A nanobody against the glutathione-dependent formaldehyde-activating protein of Tieghemostelium lacteum

A surface that mixes greasy side chains with charged and polar ones poses a problem for any binder, which must cover the former without stripping water from groups left with no partner. The site on the glutathione-dependent formaldehyde-activating protein of Tieghemostelium lacteum was of this kind, with phenylalanines and a methionine near lysines, aspartates and exposed backbone. The binder was a nanobody of 120 residues. All structures and binding effects described here were computed, and however reasonable they seem, none was measured.

Target sequence: MFEIHFNKHLLQTFKMSTTEDQQKQQLKTYNGSCHCKAITYEAEMDLSQGTGKCNCSICFKSRNWIAFIKDVNQFKLLTGKEMLGNYQFGKKTCTHHFCKACGVRVYLYGNMGNFDFICLNVPTIDNLSQKEFSELTIKCSNGASDDFYNQPEFFSHL

Starting nanobody: QVQLQESGGGLVQPGGSLRLSCAASGSISKFPLLGWYRQDPGKGRELVALIFGFFAIFYAGSVKGRFTISRDNAKNTVYLEMSSLKPEDTAVYYCNAGRSYSPDGGNIFWGQGTQVTVSS

The predicted pose of the binder on its target:
């Protein structure tokens, strides 16, 4: 009965999802770039932890699909620092970095006091196949309604 | 603006369990980053567990498998369930809420901390 099907399914799935979130982190090394290759990077991260999209205006207009890097030392910009464009708004806690030549968003850097982080633009990763991209878990948040914890009603276009 | 108040700390024997709670004075749904940090005397605060919105939950390697962070946005409360506690888990534990955008208010908030002591 509570097996589940949505593939997923009920309460047991959510309990097991919490347990899976506690499983050993599997860091792998990824290399990435903007389209014109002027900006390149290396990142250590565990993409099985999940990826995200959001309907807030900056994420929707930029088509962000992000992976979270909780330790900024896991990210190394290798080339193209001089080609990074910077965009900030509001309290300027986050800097959105894009390539000034080709326009591709590469990552954002955020600072929350004693905590810095990176959100990487997943499509800029070069060492994943299309099949591997298609297998990543993507969750959509309702940032447009200032609610980062619930899926919006309409999300298939994100 | 939000005020965060931790509770649930205390003295416990090794192998024991505690549940920390962080009550927020307002909505936590607008904070994509919710976390627990801890601090030993004389050291900086280190991340213990972090919720990144709907997308991800992260744990420090030293607590993975023993600690669980969770949230109840209807009650504006963040939790840290701690099990299999070890003496090295002794620290002051702090709740934190952060967001990348705030047109009118602050965007990074800390609680005052709650002491956890694990001793035989």
């Amino acid at each position: 009965m509570f097996e589940i099907h949505f593939n997923k399914h009920l309460l047991q799935t959510f309990k097991m999802s919490t347990t899976e979130d506690q499983q050993k982190q599997q860091l792998k090394t990824y290399n990435g770039s903007c389209h014109c290759k002027a900006i390149t990077y290396e990142a250590e991260m565990d993409l099985s932890q999940g990826t995200g999209k959001c309907n807030c205006s900056i994420c929707f207009k930029s088509r962000n699909w992000i992976a979270f890097i909780k330790d900024v030392n896991q990210f190394k910009l290798l080339t193209g620092k001089e080609m990074l464009g910077n965009y900030q708004f509001g309290k300027k806690t986050c800097t959105h970095h894009f390539c000034k030549a080709c326009g591709v968003r590469v990552y954002l850097y955020g600072n929350m006091g004693n905590f810095d982080f990176i959100c990487l633009n997943v499509p800029t990763i070069d060492n994943l196949s299309q099949k591997e991209f298609s297998e990543l878990t993507i969750k959509c948040s309702n940032g447009a309604s200032d609610d980062f914890y619930n899926q919006p009603e309409f999300f298939s276009h994100l | 603006q939000v005020q965060l108040q931790e509770s649930g700390g205390g003295l416990v024997q090794p192998g024991g369990s505690l549940r920390l709670s962080c009550a927020a004075s307002g909505s936590i749904s607008k904070f994509p980053l919710l976390g627990w940090y801890r601090q030993d005397p004389g050291k900086g605060r280190e991340l213990v567990a972090l919720i990144f919105g709907f997308f991800a939950i992260f744990y420090a390697g030293s607590v993975k498998g023993r600690f669980t962070i969770s949230r109840d946005n209807a009650k504006n409360t963040v939790y840290l369930e701690m099990s299999s506690l070890k003496p090295e888990d002794t620290a002051v534990y702090y709740c934190n809420a952060g967001r990348s955008y705030s047109p009118d208010g602050g965007n990074i908030f800390w609680g005052q901390g709650t002491q956890v002591t694990v001793s035989s």

Residues are numbered sequentially along each chain, not by an antibody convention. Every substitution was made in the nanobody, and each mutant was built from and compared with the working design, the best one up to that point.

The first mutant had lysine in place of Gly53, a CDR2 residue that grazed the target's Phe148 and Tyr149. With the starting design as the baseline, it lowered predicted affinity and was discarded. No reliable pose emerged, but a long, charged side chain may have been hard to accommodate beside those rings.

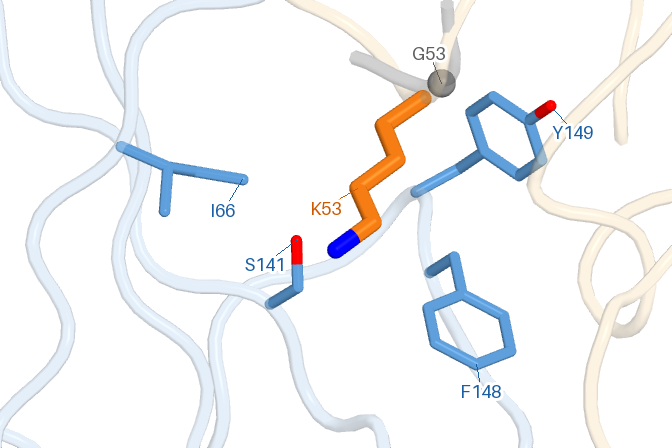
Lysine in place of Gly53 near the target's Phe148 and Tyr149, with the old residue gray, the new one orange and target residues blue. Throughout, dashed lines are the polar contacts of just the one model drawn; the discussion ignores those that don't recur across predictions.

Lysine in place of Phe52 was combined with leucine in place of Ser102. Phe52, in CDR2, had packed against the target's Ile66 and Phe68, while Ser102, in CDR3, only brushed its Lys91. Predicted affinity fell steeply, and the pair was dropped. The pose was uncertain. Putting a charge against nonpolar side chains was the likelier cause, although the two effects could not be separated.

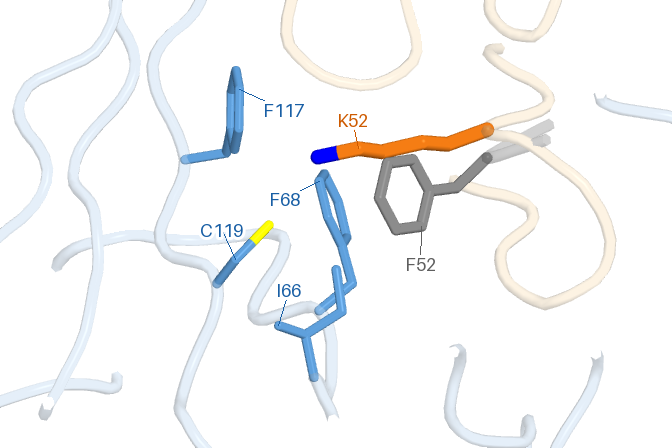
Lysine in place of Phe52, with the target's Ile66, Phe68, Phe117 and Cys119.

Isoleucine in place of Tyr101 removed a CDR3 ring that rested on the target's Phe89. This mutant was probably a much worse binder, by prediction, and was not kept. It had no dependable pose; a short, branched side chain presumably could not reproduce the broad contact between rings.

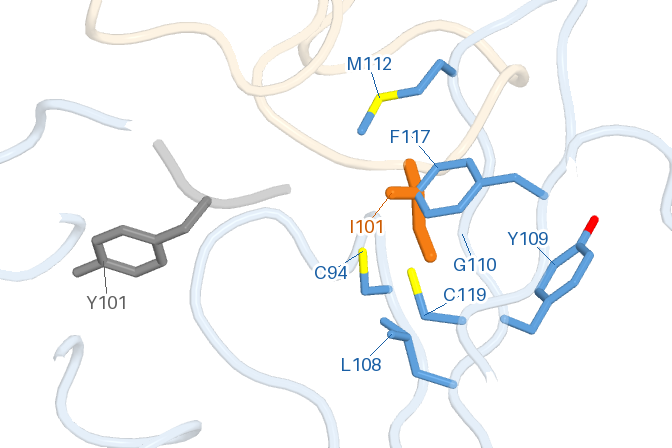
Isoleucine in place of Tyr101, laid onto the earlier design's pose, with the target's Cys94, Leu108, Met112 and Phe117.

Arginine in place of Leu50 altered a CDR2 residue lying against the target's Phe68 and Phe115. The modelled hold on the target became far looser, so leucine stayed. The complex could not be placed with confidence, and the cost of burying a charge on this greasy patch was a plausible explanation.

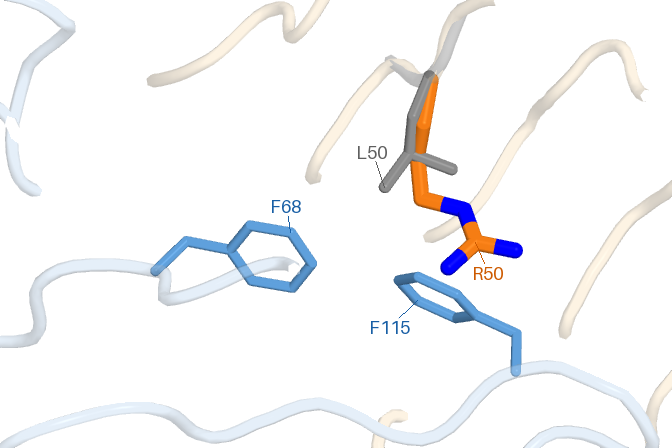
Arginine in place of Leu50, laid onto the earlier design's pose, with the target's Phe68 and Phe115.

Another CDR2 mutant carried serine in place of Phe55, whose ring covered the target's Gly52, Lys139 and Ser141. The substitution greatly reduced predicted affinity and was rejected. No clear pose was found. Glycine leaves a strand's backbone open to a flat ring, and serine was probably too small to cover that surface.

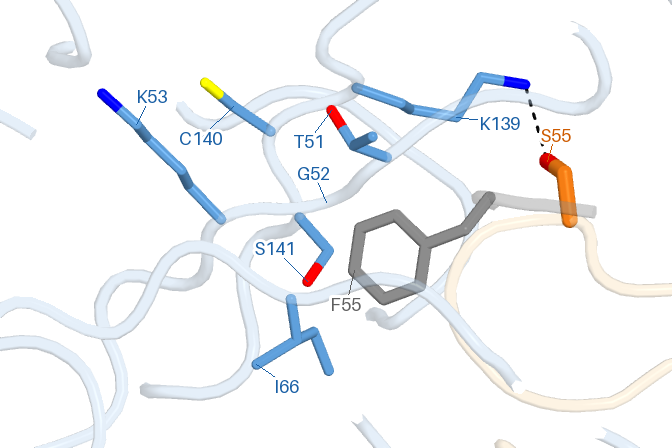
Serine in place of Phe55, with the target's Gly52, Ile66, Lys139 and Ser141.

In CDR1, tyrosine in place of Leu33 changed a side chain nestled among the target's Phe68, Met112 and Phe117. It compromised predicted affinity and was set aside. The pose was again unreliable, though one inference was that the hydroxyl found no partner in these nonpolar surroundings.

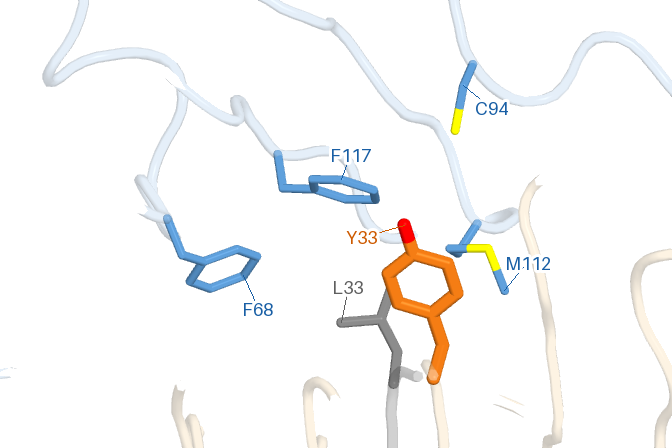
Tyrosine in place of Leu33, with the target's Phe68, Met112 and Phe117.

Glycine in place of Pro103 affected a CDR3 position with no lasting target contact. Measured against the starting design in the model, it raised predicted affinity, and this mutant became the working design. Gly103 only skimmed the target's Phe89, and the binder's Phe55 lost contact with the target's Ser141. The contacts did not explain the gain; freedom from proline's ring may have let the loop settle better.

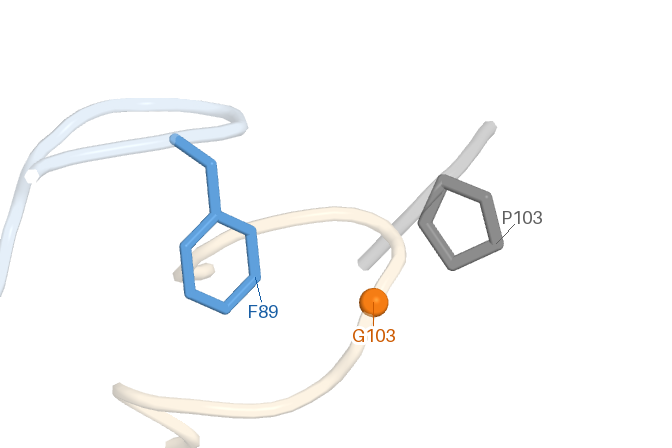
Glycine in place of Pro103 near the target's Phe89, with the old binder laid onto the new pose.

Threonine in place of Pro32 came together with asparagine in place of Arg99. Pro32, in CDR1, had leaned on the target's Phe148, and Arg99, in CDR3, formed a salt bridge with its Asp146. Computed affinity roughly matched that of the working design, which stood. Thr32 kept the Phe148 contact, while Asn99 lay only loosely against the target's Met112 and Phe148. The pose shifted, and new packing by the binder's Phe55 and Tyr101 may have offset the lost salt bridge.

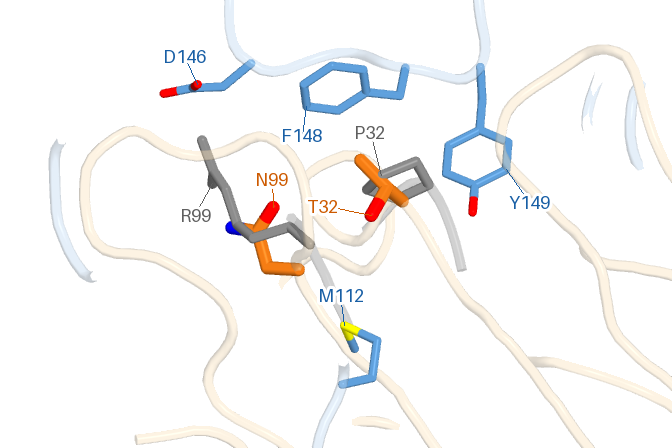
Threonine in place of Pro32 and asparagine in place of Arg99, with the target's Met112, Asp146, Phe148 and Tyr149.

Tryptophan in place of Phe58 enlarged a CDR2 ring that touched the target's Phe68 and Lys70. The prediction was of a probably better binder, and it became the working design. Trp58 kept only the Lys70 contact, its broad indole perhaps suiting lysine's hydrocarbon stem. Nearby, the binder's Ala56 met the target's Phe68, Phe55 reached the target's Ile66, and Leu33 exchanged Phe68 for the target's Phe115, so repacking may also have contributed.

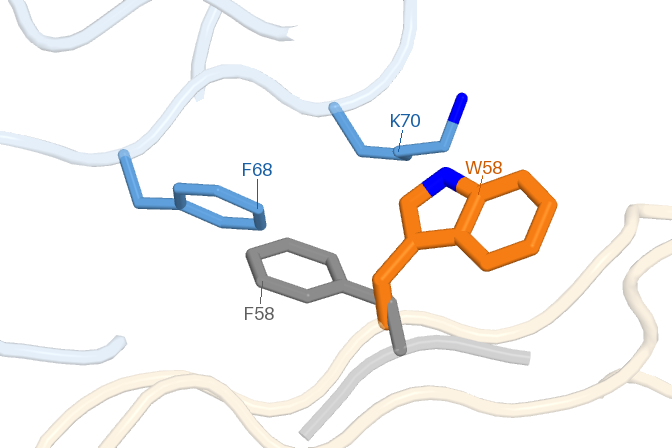
Tryptophan in place of Phe58, with the target's Phe68 and Lys70.

Tyrosine in place of Phe52 added a hydroxyl to a ring now enclosed by the target's Ile66, Phe68, Phe117 and Cys119. The predicted grip was much looser, and phenylalanine was retained. Tyr52 lost Phe117 but kept the other contacts. Together with the earlier lysine mutant, this suggested a pocket intolerant of polar groups.

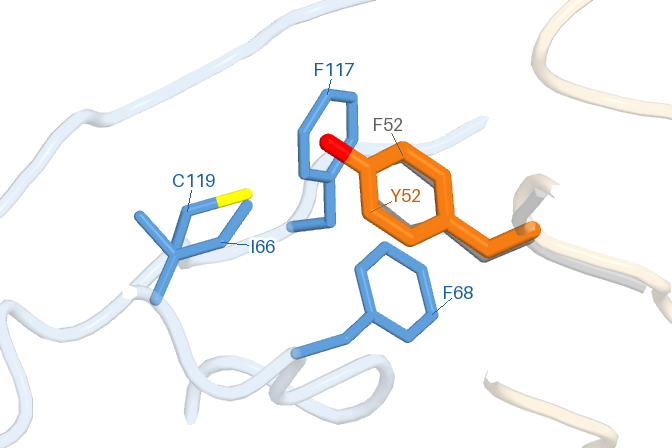
Tyrosine in place of Phe52, with the target's Ile66, Phe68, Phe117 and Cys119.

Alanine in place of Gly53 put a methyl group where the binder lightly met the target's Phe148 and Tyr149. The substitution was about neutral for predicted affinity and was not adopted. Ala53 made the same faint contacts, so there seemed to be room for a methyl but little reward.

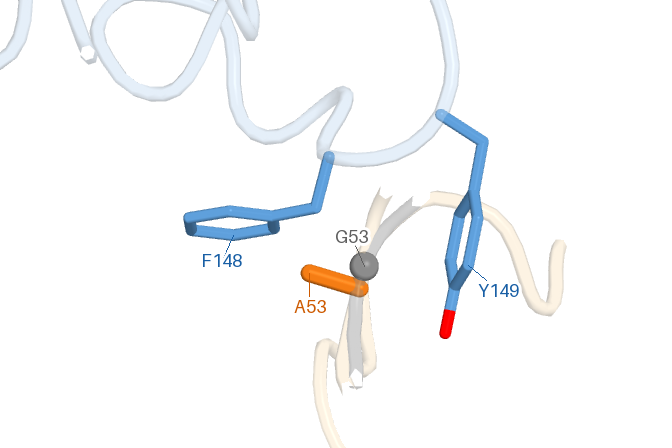
Alanine in place of Gly53, with the target's Phe148 and Tyr149.

Phenylalanine in place of Gly53 brought a whole ring to the same spot beside the target's Phe148 and Tyr149. It weakened predicted binding, and glycine remained. Phe53 found no stable contact, and although some packing was gained elsewhere, the binder's Gly65 and Phe67 lost backbone hydrogen bonds to the target's Gln22. Since lysine had also been unfavorable and alanine tolerated, size appeared to be the limit.

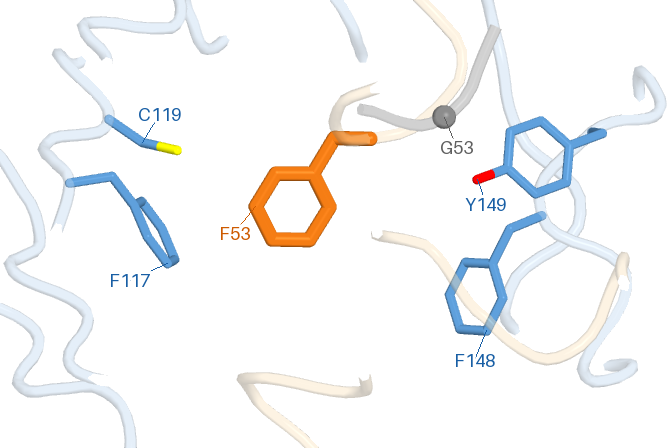
Phenylalanine in place of Gly53, with the target's Phe117, Cys119, Phe148 and Tyr149.

Serine in place of Phe54 removed a CDR2 ring that touched the target's Lys139, Cys140, Ser141, Tyr149 and Asn150; the residue also made a backbone hydrogen bond with the target's Phe148. Relative to the working design, predicted affinity rose, and the mutant took over that role. Ser54 kept only the Tyr149 contact, while the binder's Phe55 gained the target's Gly50. The contacts offered little explanation, though the ring may have fitted its largely polar neighbors poorly.

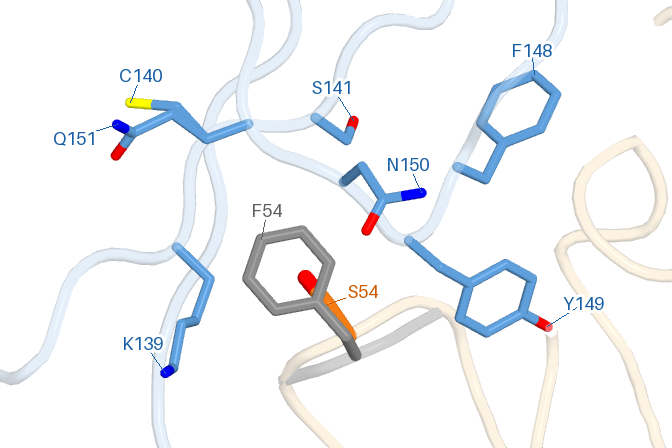
Serine in place of Phe54, with the target's Lys139, Cys140, Ser141, Phe148, Tyr149 and Asn150.

Aspartate in place of Asn107 introduced a charge at a CDR3 position lying against the target's Lys91. Computed affinity was essentially level, and the working design was left alone. Asp107 formed a salt bridge with Lys91, and the binder's Asp104 gained a backbone hydrogen bond to that residue. The ion pair probably repaid little more than the cost of displacing water.

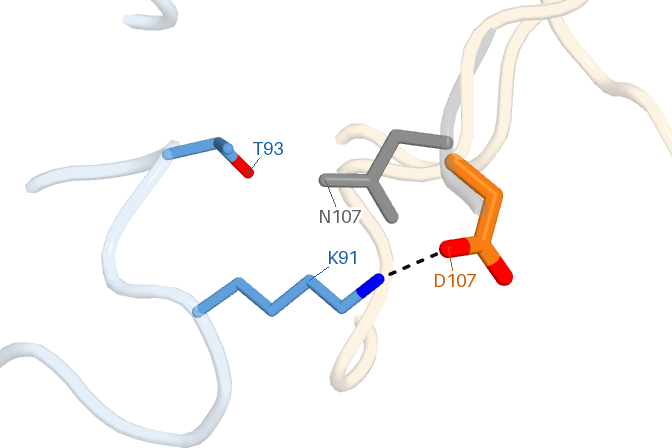
Aspartate in place of Asn107, with the target's Lys91 and Thr93.

Phenylalanine in place of Leu34 was paired with histidine in place of Trp58. Leu34, in CDR1, had packed on the target's Tyr149, and Trp58 on its Lys70. The mutant was predicted to be a poorer binder and was dropped. Phe34 scarcely reached Tyr149, while His58 met Lys70 with a smaller ring. Either change could have been responsible.

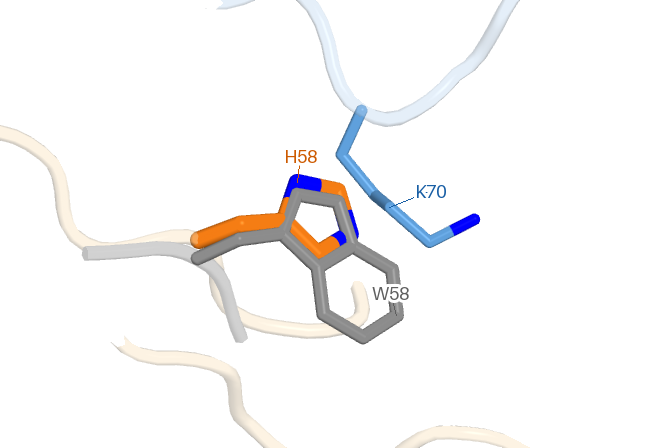
Histidine in place of Trp58, with the target's Lys70.

Isoleucine in place of Leu33 reshaped a side chain now resting on the target's Met112 and Phe115. The modelled hold was neither appreciably tighter nor looser, and leucine was kept. Ile33 made the same contacts, as seemed natural for an equally greasy isomer.

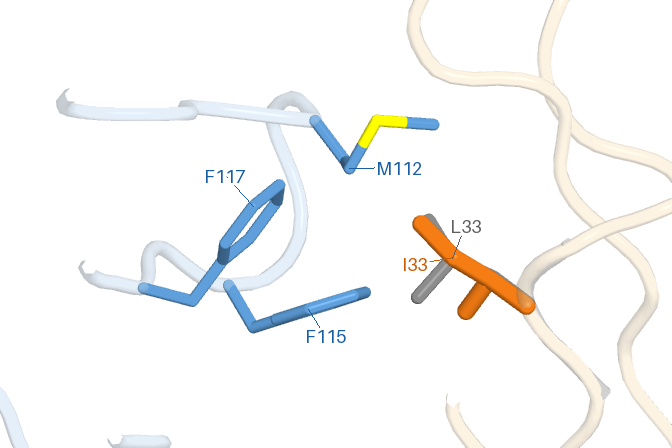
Isoleucine in place of Leu33, with the target's Met112, Phe115 and Phe117.

Tyrosine in place of Phe31 modified a CDR1 residue whose backbone formed a hydrogen bond with the target's Tyr149. The substitution had little effect on predicted affinity and was not carried forward. The bond persisted, presumably because it did not depend on the side chain.

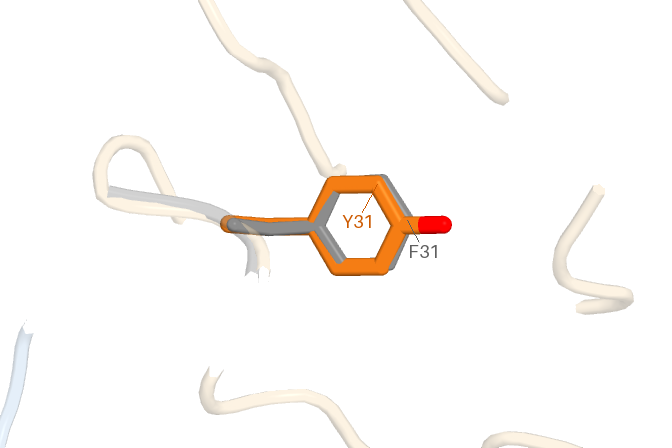
Tyrosine in place of Phe31, with no target residue close enough to be drawn.

Phenylalanine in place of Leu33 was accompanied by valine in place of Ile57. Leu33 had touched the target's Met112 and Phe115; Ile57, in CDR2, touched its Met16 and made a backbone hydrogen bond to its Gln49. The pair boosted predicted affinity and was adopted. Phe33 kept leucine's contacts and added the target's Phe68 and Phe117, while Val57 kept the hydrogen bond but lost Met16. The binder's Tyr37 and Trp58 gained hydrogen bonds to the target's Asn114 and Asp71, respectively, and Phe52 lost Phe117. A ring without tyrosine's hydroxyl plausibly filled the hollow better, but neither substitution could be credited alone.

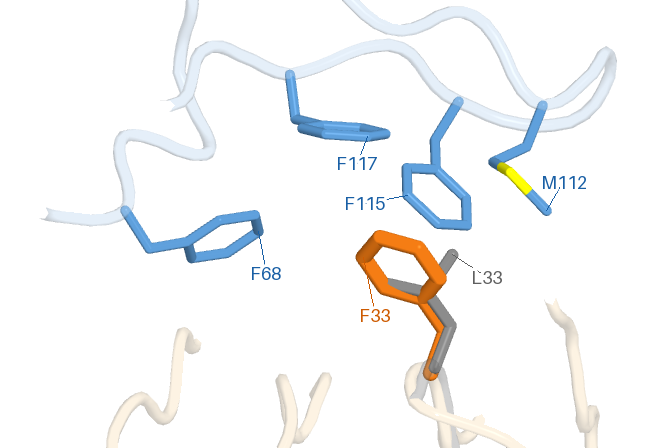
Phenylalanine in place of Leu33, with the target's Phe68, Met112, Phe115 and Phe117.

That mutant was the best overall, carrying Phe33, Ser54, Val57, Trp58 and Gly103. Its interface was modelled with confidence, and it was predicted to bind far better than the starting nanobody.

Final nanobody: QVQLQESGGGLVQPGGSLRLSCAASGSISKFPFLGWYRQDPGKGRELVALIFGSFAVWYAGSVKGRFTISRDNAKNTVYLEMSSLKPEDTAVYYCNAGRSYSGDGGNIFWGQGTQVTVSS

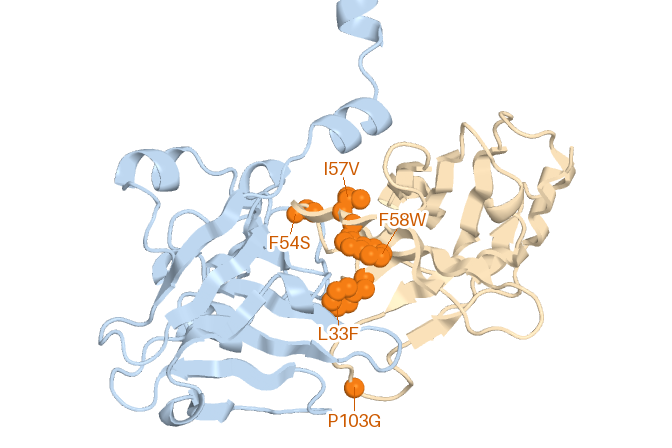
The whole final complex, with the target pale blue, the binder pale orange and side chains that differ from the start shown as orange spheres.

The predictions favored a nonpolar center, with the binder's Phe33, Leu50 and Phe52 covering the target's Ile66, Phe68, Met112, Phe115, Phe117 and Cys119. Around it they favored rings on the binder: Phe55 over the target's Gly52 and Lys139, Trp58 along its Lys70, and Tyr101 against its Phe89. They also preferred a small residue at binder position 53, serine over phenylalanine at 54, and glycine over proline at 103. Backbone hydrogen bonds from CDR1 to the target's Phe148 and Tyr149 persisted in the final model, whereas an added salt bridge to its Lys91 brought no clear benefit. What the predictions advised against was a charge or hydroxyl in the nonpolar center, bulk at position 53, and loss of the rings at 55 and 101.